Side-chain replacements in an antibody against a halobacterial protein

The target was a halobacterial output domain-containing protein from Halobacteria, possibly a single domain of it. Its binding site combined strands, a helix and nearby loops.

Target sequence: MSSVSNVVIRHRFDWSNTSPSSAIIAAIAAIENVNPMHLDLVLYRHIDPTALDTLVATDERIAVSFSLDDYLISIEGSDLTVRNR

Starting antibody Fv: VH: EVQLVQSGAEVKKPGASVKVSCKASGYTFSSYFMHWVRQAPGQGLEWIGGIFPFKGTAKYRQKFQGRVTMTADTSTSTVYMELSSLRSEDTAVYYCARFLKDSGDDDDDYAFSVWGQGTLVTVSS VL: DVQVTQSPSSLSASVGDRVTITCRSSQSIDPSNPLLSLSWYLHKPGKAPQLLIYETSKLHSGVPDRFSGSGSGTDFTLTISSLQPEDFATYYCMQSNIMSATFGQGTKVEIK

Modelled complex:
Amino acid sequence: MSSVSNVVIRHRFDWSNTSPSSAIIAAIAAIENVNPMHLDLVLYRHIDPTALDTLVATDERIAVSFSLDDYLISIEGSDLTVRNR
Amino acid sequence: EVQLVQSGAEVKKPGASVKVSCKASGYTFSSYFMHWVRQAPGQGLEWIGGIFPFKGTAKYRQKFQGRVTMTADTSTSTVYMELSSLRSEDTAVYYCARFLKDSGDDDDDYAFSVWGQGTLVTVSS
Amino acid sequence: DVQVTQSPSSLSASVGDRVTITCRSSQSIDPSNPLLSLSWYLHKPGKAPQLLIYETSKLHSGVPDRFSGSGSGTDFTLTISSLQPEDFATYYCMQSNIMSATFGQGTKVEIK
Repeated sequence: MSSVSNVVIRHRFDWSNTSPSSAIIAAIAAIENVNPMHLDLVLYRHIDPTALDTLVATDERIAVSFSLDDYLISIEGSDLTVRNR
Repeated sequence: EVQLVQSGAEVKKPGASVKVSCKASGYTFSSYFMHWVRQAPGQGLEWIGGIFPFKGTAKYRQKFQGRVTMTADTSTSTVYMELSSLRSEDTAVYYCARFLKDSGDDDDDYAFSVWGQGTLVTVSS
Repeated sequence: DVQVTQSPSSLSASVGDRVTITCRSSQSIDPSNPLLSLSWYLHKPGKAPQLLIYETSKLHSGVPDRFSGSGSGTDFTLTISSLQPEDFATYYCMQSNIMSATFGQGTKVEIK
């Protein structure tokens, strides 16, 4: 509620239609106004995208949080949140 | 309360530049994109561009690329839009606008829920 | 660039009429592209635009429930179930993501 002050993106996804790693790349590419093709390598340096996608797809109770440059990425169930640090 | 307050009306000659300000209050300025939309007389609404104050990165509609510059000053919570090489066709009311932020469990959305009061820019010889 | 086309450009209607405005986008909104959104606005001369519908069909706070939105993919509709005198205005749809937006050309609703 009141903790949304640093939230740049908060969006609910259907992980059967969009992978978490693709959603993170799309969100950051839009925020940074850069070509998403260049972000695959950036994401990989911070988290294994295949492991992330597999983990989130199999259990709605999973919560994952990690830093990506100036952002804090959180996935809780179907929700992706991107916060600026 | 969330508010966007814009600078006053401007009268300019063709070829000049104009810089319109939009001062934000009531929210965390740096985390929210700020956009600019205009309406010329007899025309529809037209998106000009947007800026992310946290990074200072901006994206402009292709039509305005090269003539518009958006900047943000986080210390004053103010966004600026500067339009150069003004033409009579640039006569319009210019609005700043911010996307909807839902305080509940719903998603945010990319719909303009908060608008400035508008700034009339008149370009006449 | 994304292109957004409204129909009709203008219409005349009487108080109490059901009014339907359509919006077509060159870019599909579907589950594989969830960061795209479609919204509807009302605009009267001398005032800032007013958000009516966001996320295709969600009614913005304070907007009367005679307004409704629907659609998917590339085709979207705004419906006013019973037109009121204050609904005389120009209506716009808009497709957007976080860093860009495209308005339709507008639909002027005139009271007959």

Numbering runs sequentially along each chain; antibody residues are marked heavy or light, and all others belong to the target. All structures and binding effects were computed, not measured in a laboratory. Each round made replacements in the parent, the best design up to that point.

In round 1, heavy Phe33→His increased binding according to the structural model. In CDR-H1, phenylalanine had rested against Val8 and Ile31. Histidine gave up Val8 but stayed against Ile31 and hydrogen-bonded to its backbone, suggesting that a polar ring suited this part of the helix. Light Ile98 and light Met99 also gained contacts with Ile31 and Asn33, respectively. The replacement was kept.

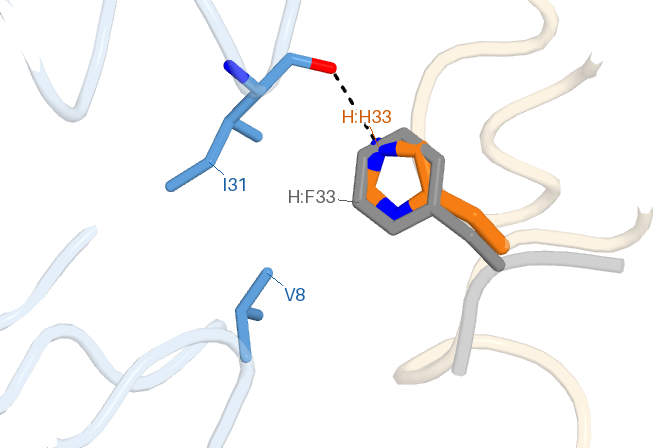
Heavy Phe33→His beside Val8 and Ile31, with the old side chain gray, the new one orange and target residues blue. Throughout, dashed lines are the polar contacts of just the one model drawn; only those that persist from model to model count as bonds in the text.

Carrying heavy Phe52→Tyr, the round 2 antibody was predicted to bind far less well than the parent. This CDR-H2 ring had touched Val8, Ile31 and Tyr71. Tyrosine added a hydrogen bond to Asn84, but both it and heavy Phe54 lost Tyr71. The hydroxyl may have cost more in packing than its bond repaid, and phenylalanine stayed.

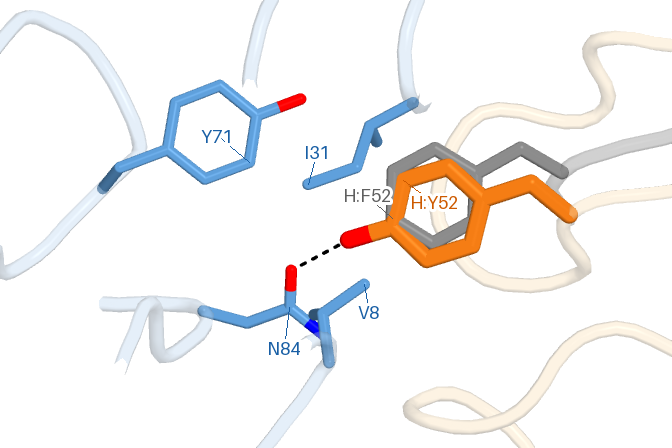
Heavy Phe52→Tyr with Val8, Ile31, Tyr71 and Asn84.

After heavy His33→Phe + heavy Lys101→Val + light Leu35→Phe in round 3, computed affinity remained about the same. The valine, replacing a lysine without a steady partner, met Ile9 and formed a backbone hydrogen bond with Arg10. Light Phe35 added Ile9, Phe13 and Ala27 to leucine's contacts, while heavy position 33 lost its bond to Ile31. Gains and losses may have cancelled, and the parent was retained.

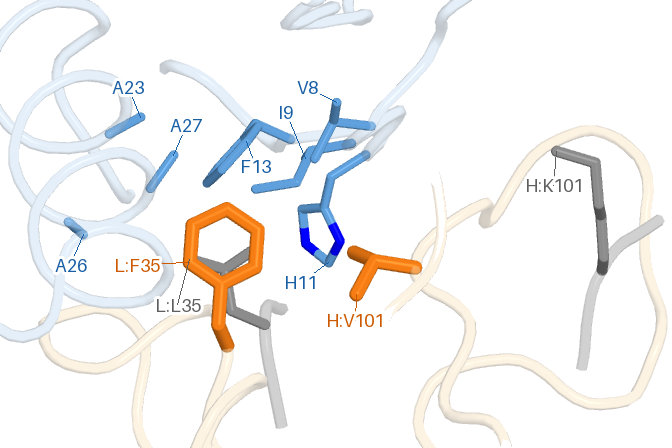
Light Leu35→Phe + heavy Lys101→Val near Val8, Ile9, His11, Phe13 and Ala27.

For heavy Ser31→Lys + heavy Phe54→Pro + heavy Asp107→Gly in round 4, the predicted binding outlook was strongly negative. The serine had hydrogen-bonded to Asn84, the phenylalanine had lain against Asp70, Tyr71 and Asn84, and the aspartate had only grazed the target. The variant could not be placed reliably and was dropped, with no single replacement identifiable as the cause.

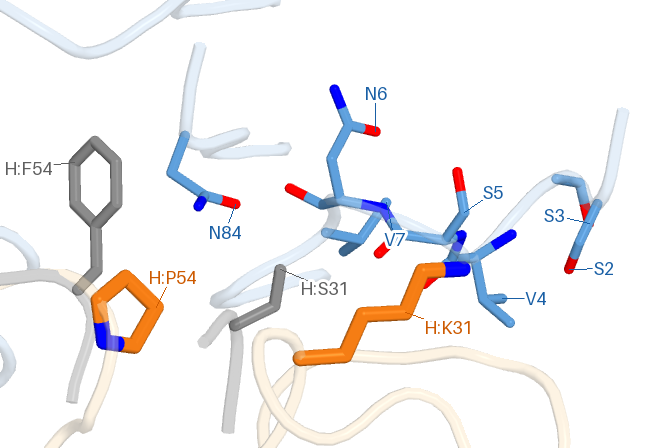
Heavy Ser31→Lys + heavy Phe54→Pro laid onto the parent's pose near Ser5, Asn6 and Asn84.

In round 5, the model indicated that heavy Phe52→Asn greatly decreased binding. No dependable structure emerged, but a short polar amide probably could not cover Val8, Ile31 and Tyr71 as the ring had. The parent stood.

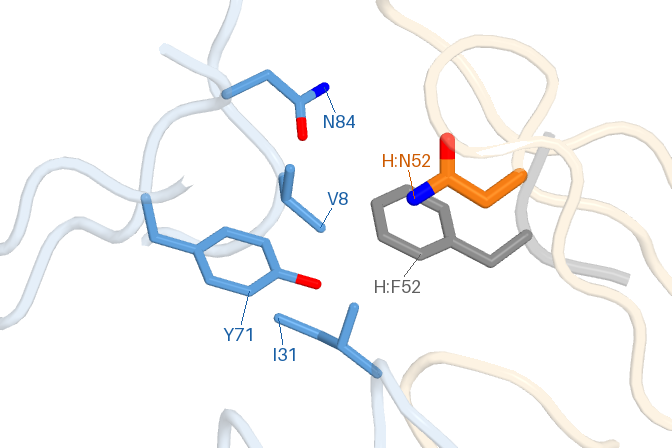
Heavy Phe52→Asn with Val8, Ile31, Tyr71 and Asn84.

With heavy Phe52→Thr + light Ser32→His + light Met99→Trp, the round 6 antibody was severely impaired in predicted binding and was set aside. The methionine had touched Glu32 and Asn33, whereas the serine had no steady contact. The new arrangement was uncertain. Losing the heavy Phe52 ring was a plausible cause, although the other replacements could have contributed.

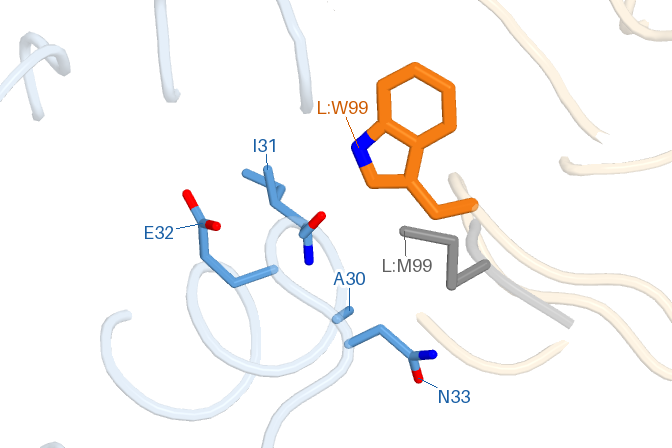
Light Met99→Trp beside Ala30, Ile31, Glu32 and Asn33.

Following light Pro34→Leu in round 7, modelled affinity was essentially maintained. In CDR-L1, leucine kept proline's contact with Phe13 and reached Thr18 and Ala26, but a backbone hydrogen bond to His11 disappeared and light Leu35 lost Ala26. This apparently even exchange was not adopted.

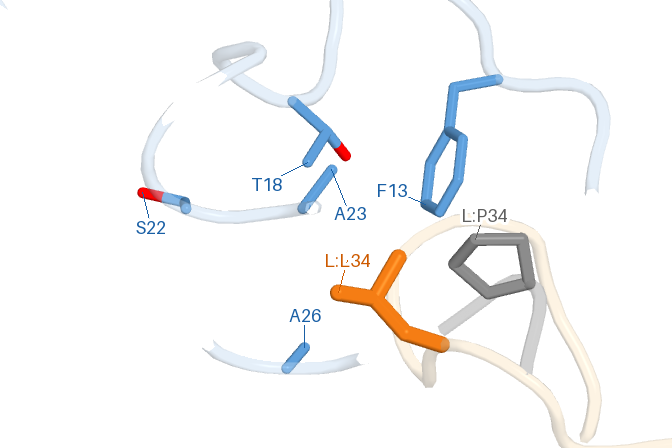
Light Pro34→Leu near Phe13, Thr18 and Ala26, with the parent laid onto the new pose.

Heavy Ala58→Thr, in round 8, had a positive predicted effect on binding and entered the parent. Both residues hydrogen-bonded to Asn33 through the CDR-H2 backbone, and elsewhere heavy Thr28 lost its packing against Ser5. These contacts did not explain the gain.

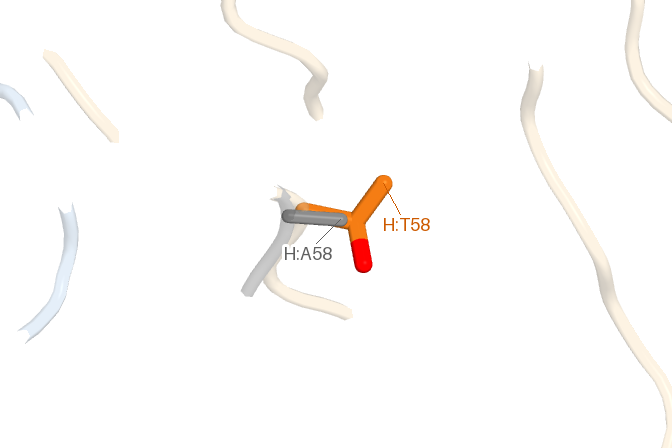
Heavy Ala58→Thr, with no target residue close enough to be drawn.

According to the model, heavy Lys55→Tyr in round 9 sharply decreased binding. This CDR-H2 lysine had formed salt bridges with Glu32 and Asp70 while lying against Tyr71. The variant had no trustworthy pose, but a neutral ring presumably could not complement the acidic pair. Lysine was retained.

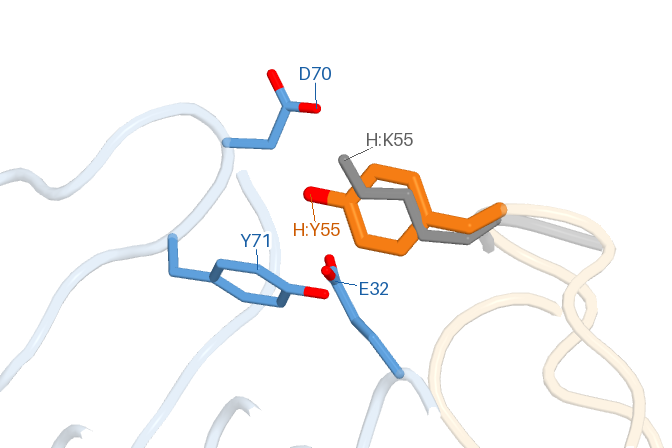
Heavy Lys55→Tyr laid onto the parent's pose beside Glu32, Asp70 and Tyr71.

Carrying light Leu35→Phe alone, the round 10 antibody showed improved predicted binding and became the parent. Leucine had touched His11, Ala26 and Ala27; phenylalanine also reached Ile9, Phe13 and Ala30. The larger ring probably filled this mostly nonpolar surface between strand and helix more completely. Elsewhere, heavy Thr57 and heavy Tyr110 gained hydrogen bonds to the Glu32 backbone and His11, respectively, while heavy Lys101 lost those to Val7 and Val8. The accompanying replacements in round 3 may have masked this benefit.

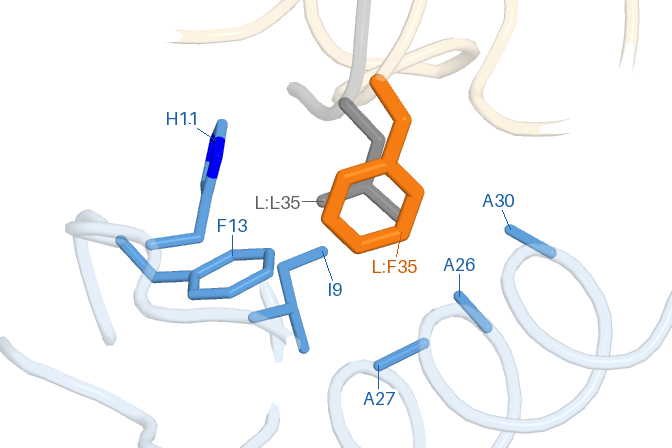
Light Leu35→Phe among Ile9, His11, Phe13, Ala26, Ala27 and Ala30.

After heavy Asp102→Ser + light Pro34→Leu + light Asn97→Tyr in round 11, computed affinity increased, and all three were kept. In CDR-L3, tyrosine settled against Ala30, which asparagine had scarcely reached. Leucine preserved the Phe13 contact, and the CDR-H3 serine only brushed Arg10. Better coverage of the helix was one possible explanation, but no replacement was tested separately in this parent.

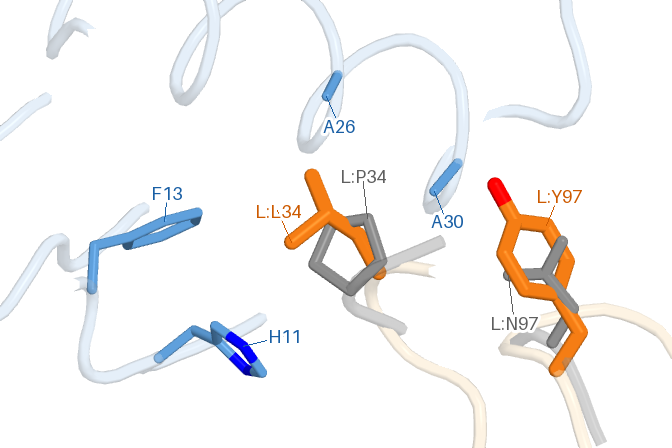
Light Pro34→Leu + light Asn97→Tyr with His11, Phe13, Ala26 and Ala30.

For heavy Lys59→Ser in round 12, the predicted outlook was neutral. Either side chain touched Asn33, suggesting that neither length nor charge mattered much at this CDR-H2 position. The parent was unchanged.

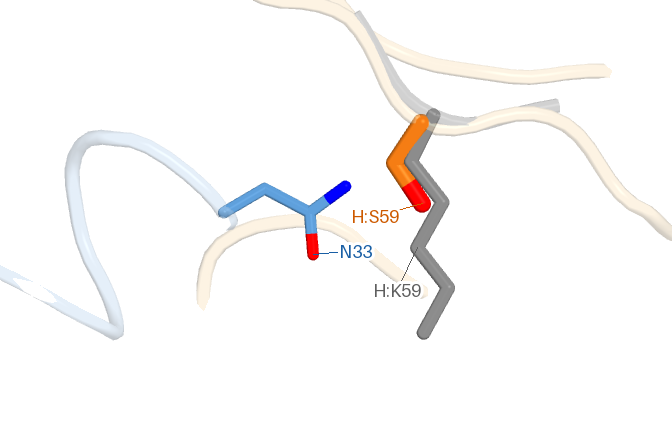
Heavy Lys59→Ser beside Asn33.

In round 13, light Ile98→Phe greatly decreased modelled binding and was rejected. The ring preserved this CDR-L3 residue's contacts with Ala30 and Ile31 and added Ile9, so the contacts alone did not account for the loss. It may have been too bulky to fit without strain.

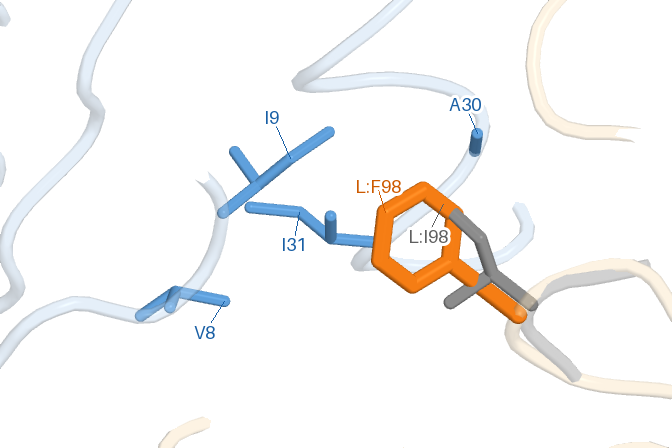
Light Ile98→Phe with Val8, Ile9, Ala30 and Ile31.

Bearing heavy Phe52→Glu, the round 14 antibody was expected to bind far more weakly, and its position on the target was unresolved. Glutamate would have put a negative charge beside nonpolar Val8 and Ile31 and acidic Glu32, probably a poor substitute for the ring's packing. Phenylalanine again stayed.

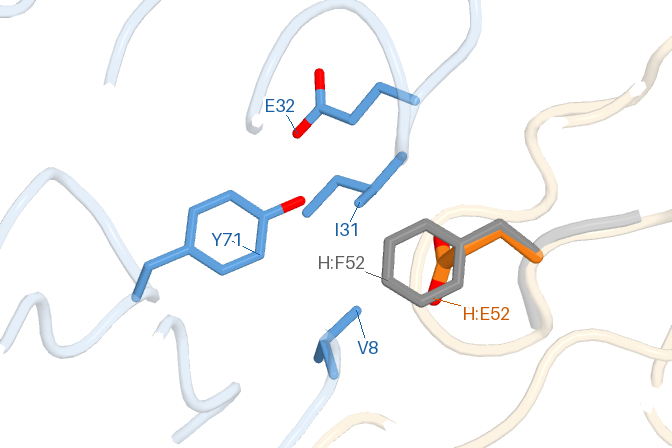
Heavy Phe52→Glu laid onto the parent's pose near Val8, Ile31, Glu32 and Tyr71.

Following heavy Ser31→His in round 15, predicted affinity fell steeply. Histidine kept serine's contact with Asn6 and hydrogen bond to Asn84, and added a bond to the Ser5 backbone. However, neighboring heavy Ser30 lost its own bond to Asn84, hinting that the larger residue disturbed the fit of CDR-H1. The replacement was discarded.

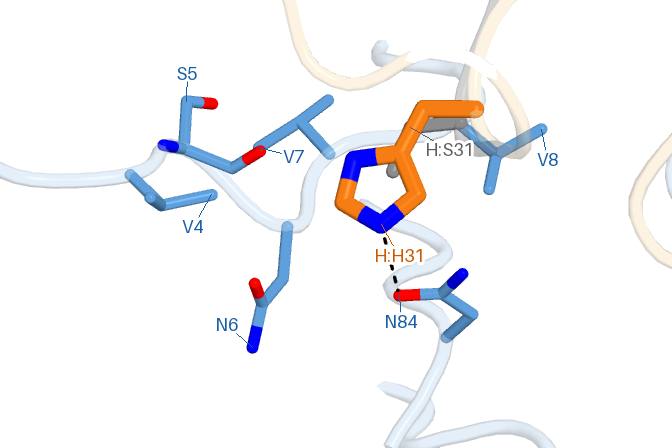
Heavy Ser31→His near Ser5, Asn6 and Asn84.

For heavy Lys55→Met in round 16, the computed outlook was strongly negative, and no reliable complex emerged. Methionine resembles lysine in length and flexibility but lacks its charge, which pointed to the parent's salt bridge with Asp70 as the missing feature. The parent stood.

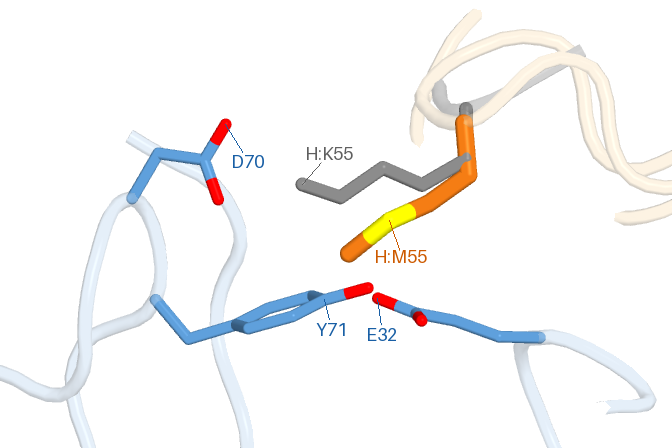
Heavy Lys55→Met laid onto the parent's pose beside Glu32, Asp70 and Tyr71.

In round 17, heavy Lys55→Asn decreased binding in the model and was not kept. Asparagine hydrogen-bonded to Glu32 but lost the Asp70 salt bridge and the Tyr71 contact, and heavy Phe52 no longer touched Glu32. Partial compensation by the new bond may explain why the penalty was smaller than with tyrosine or methionine.

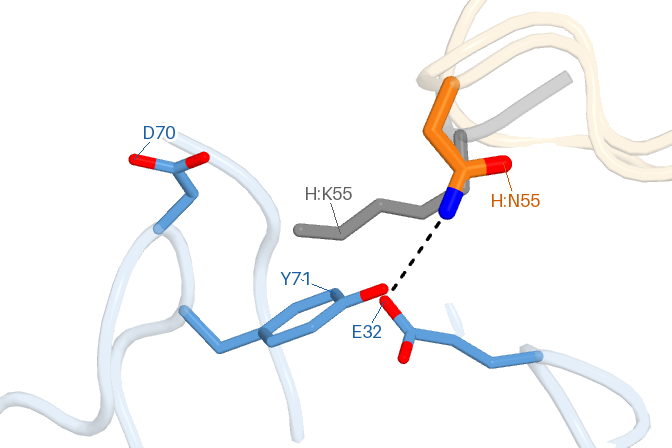
Heavy Lys55→Asn with Glu32, Asp70 and Tyr71.

Carrying light Tyr97→Phe, the round 18 antibody was about equal to the parent in predicted binding. Both rings lay against Ala30, so the hydroxyl appeared to contribute little. Tyrosine remained.

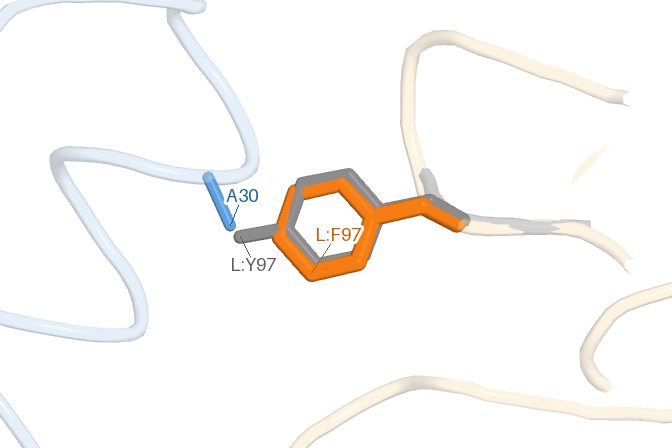
Light Tyr97→Phe beside Ala30.

The best design was therefore that of round 11, predicted to bind far better than the starting antibody. It carried heavy Phe33→His + heavy Ala58→Thr + heavy Asp102→Ser + light Pro34→Leu + light Leu35→Phe + light Asn97→Tyr.

Final sequence: VH: EVQLVQSGAEVKKPGASVKVSCKASGYTFSSYHMHWVRQAPGQGLEWIGGIFPFKGTTKYRQKFQGRVTMTADTSTSTVYMELSSLRSEDTAVYYCARFLKSSGDDDDDYAFSVWGQGTLVTVSS VL: DVQVTQSPSSLSASVGDRVTITCRSSQSIDPSNLFLSLSWYLHKPGKAPQLLIYETSKLHSGVPDRFSGSGSGTDFTLTISSLQPEDFATYYCMQSYIMSATFGQGTKVEIK

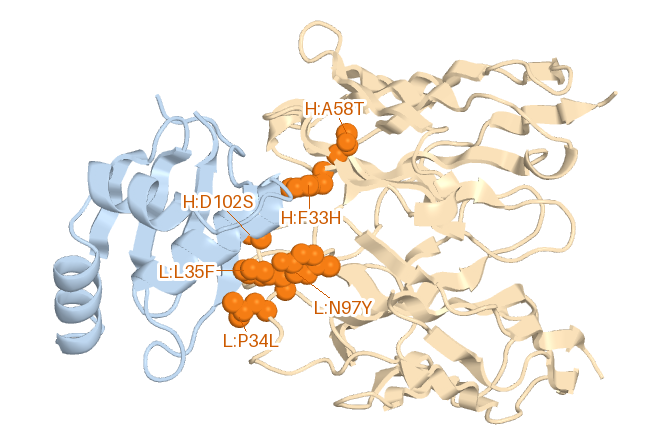
The whole final complex, with the target pale blue, the antibody pale orange and side chains that differ from the start as orange spheres.

Against this target, the predictions favored well-fitted nonpolar packing with selected polar partners. On the heavy chain, that meant phenylalanine at 52 against Val8, Ile31 and Tyr71, positively charged lysine at 55 beside Glu32 and Asp70, histidine at 33 bonding to the Ile31 backbone, and a small serine at 31 near Asn84. Threonine was preferred to alanine at heavy 58 for unclear reasons. On the light chain, they favored phenylalanine at 35 between strand and helix, isoleucine at 98 and, less certainly, an aromatic ring at 97 over Ala30. Heavy 59 and light 34 tolerated the alternatives tried.

The predictions argued against adding polarity at heavy 52, removing the charge at heavy 55, or enlarging heavy 31 or light 98, even where the larger side chain made additional contacts.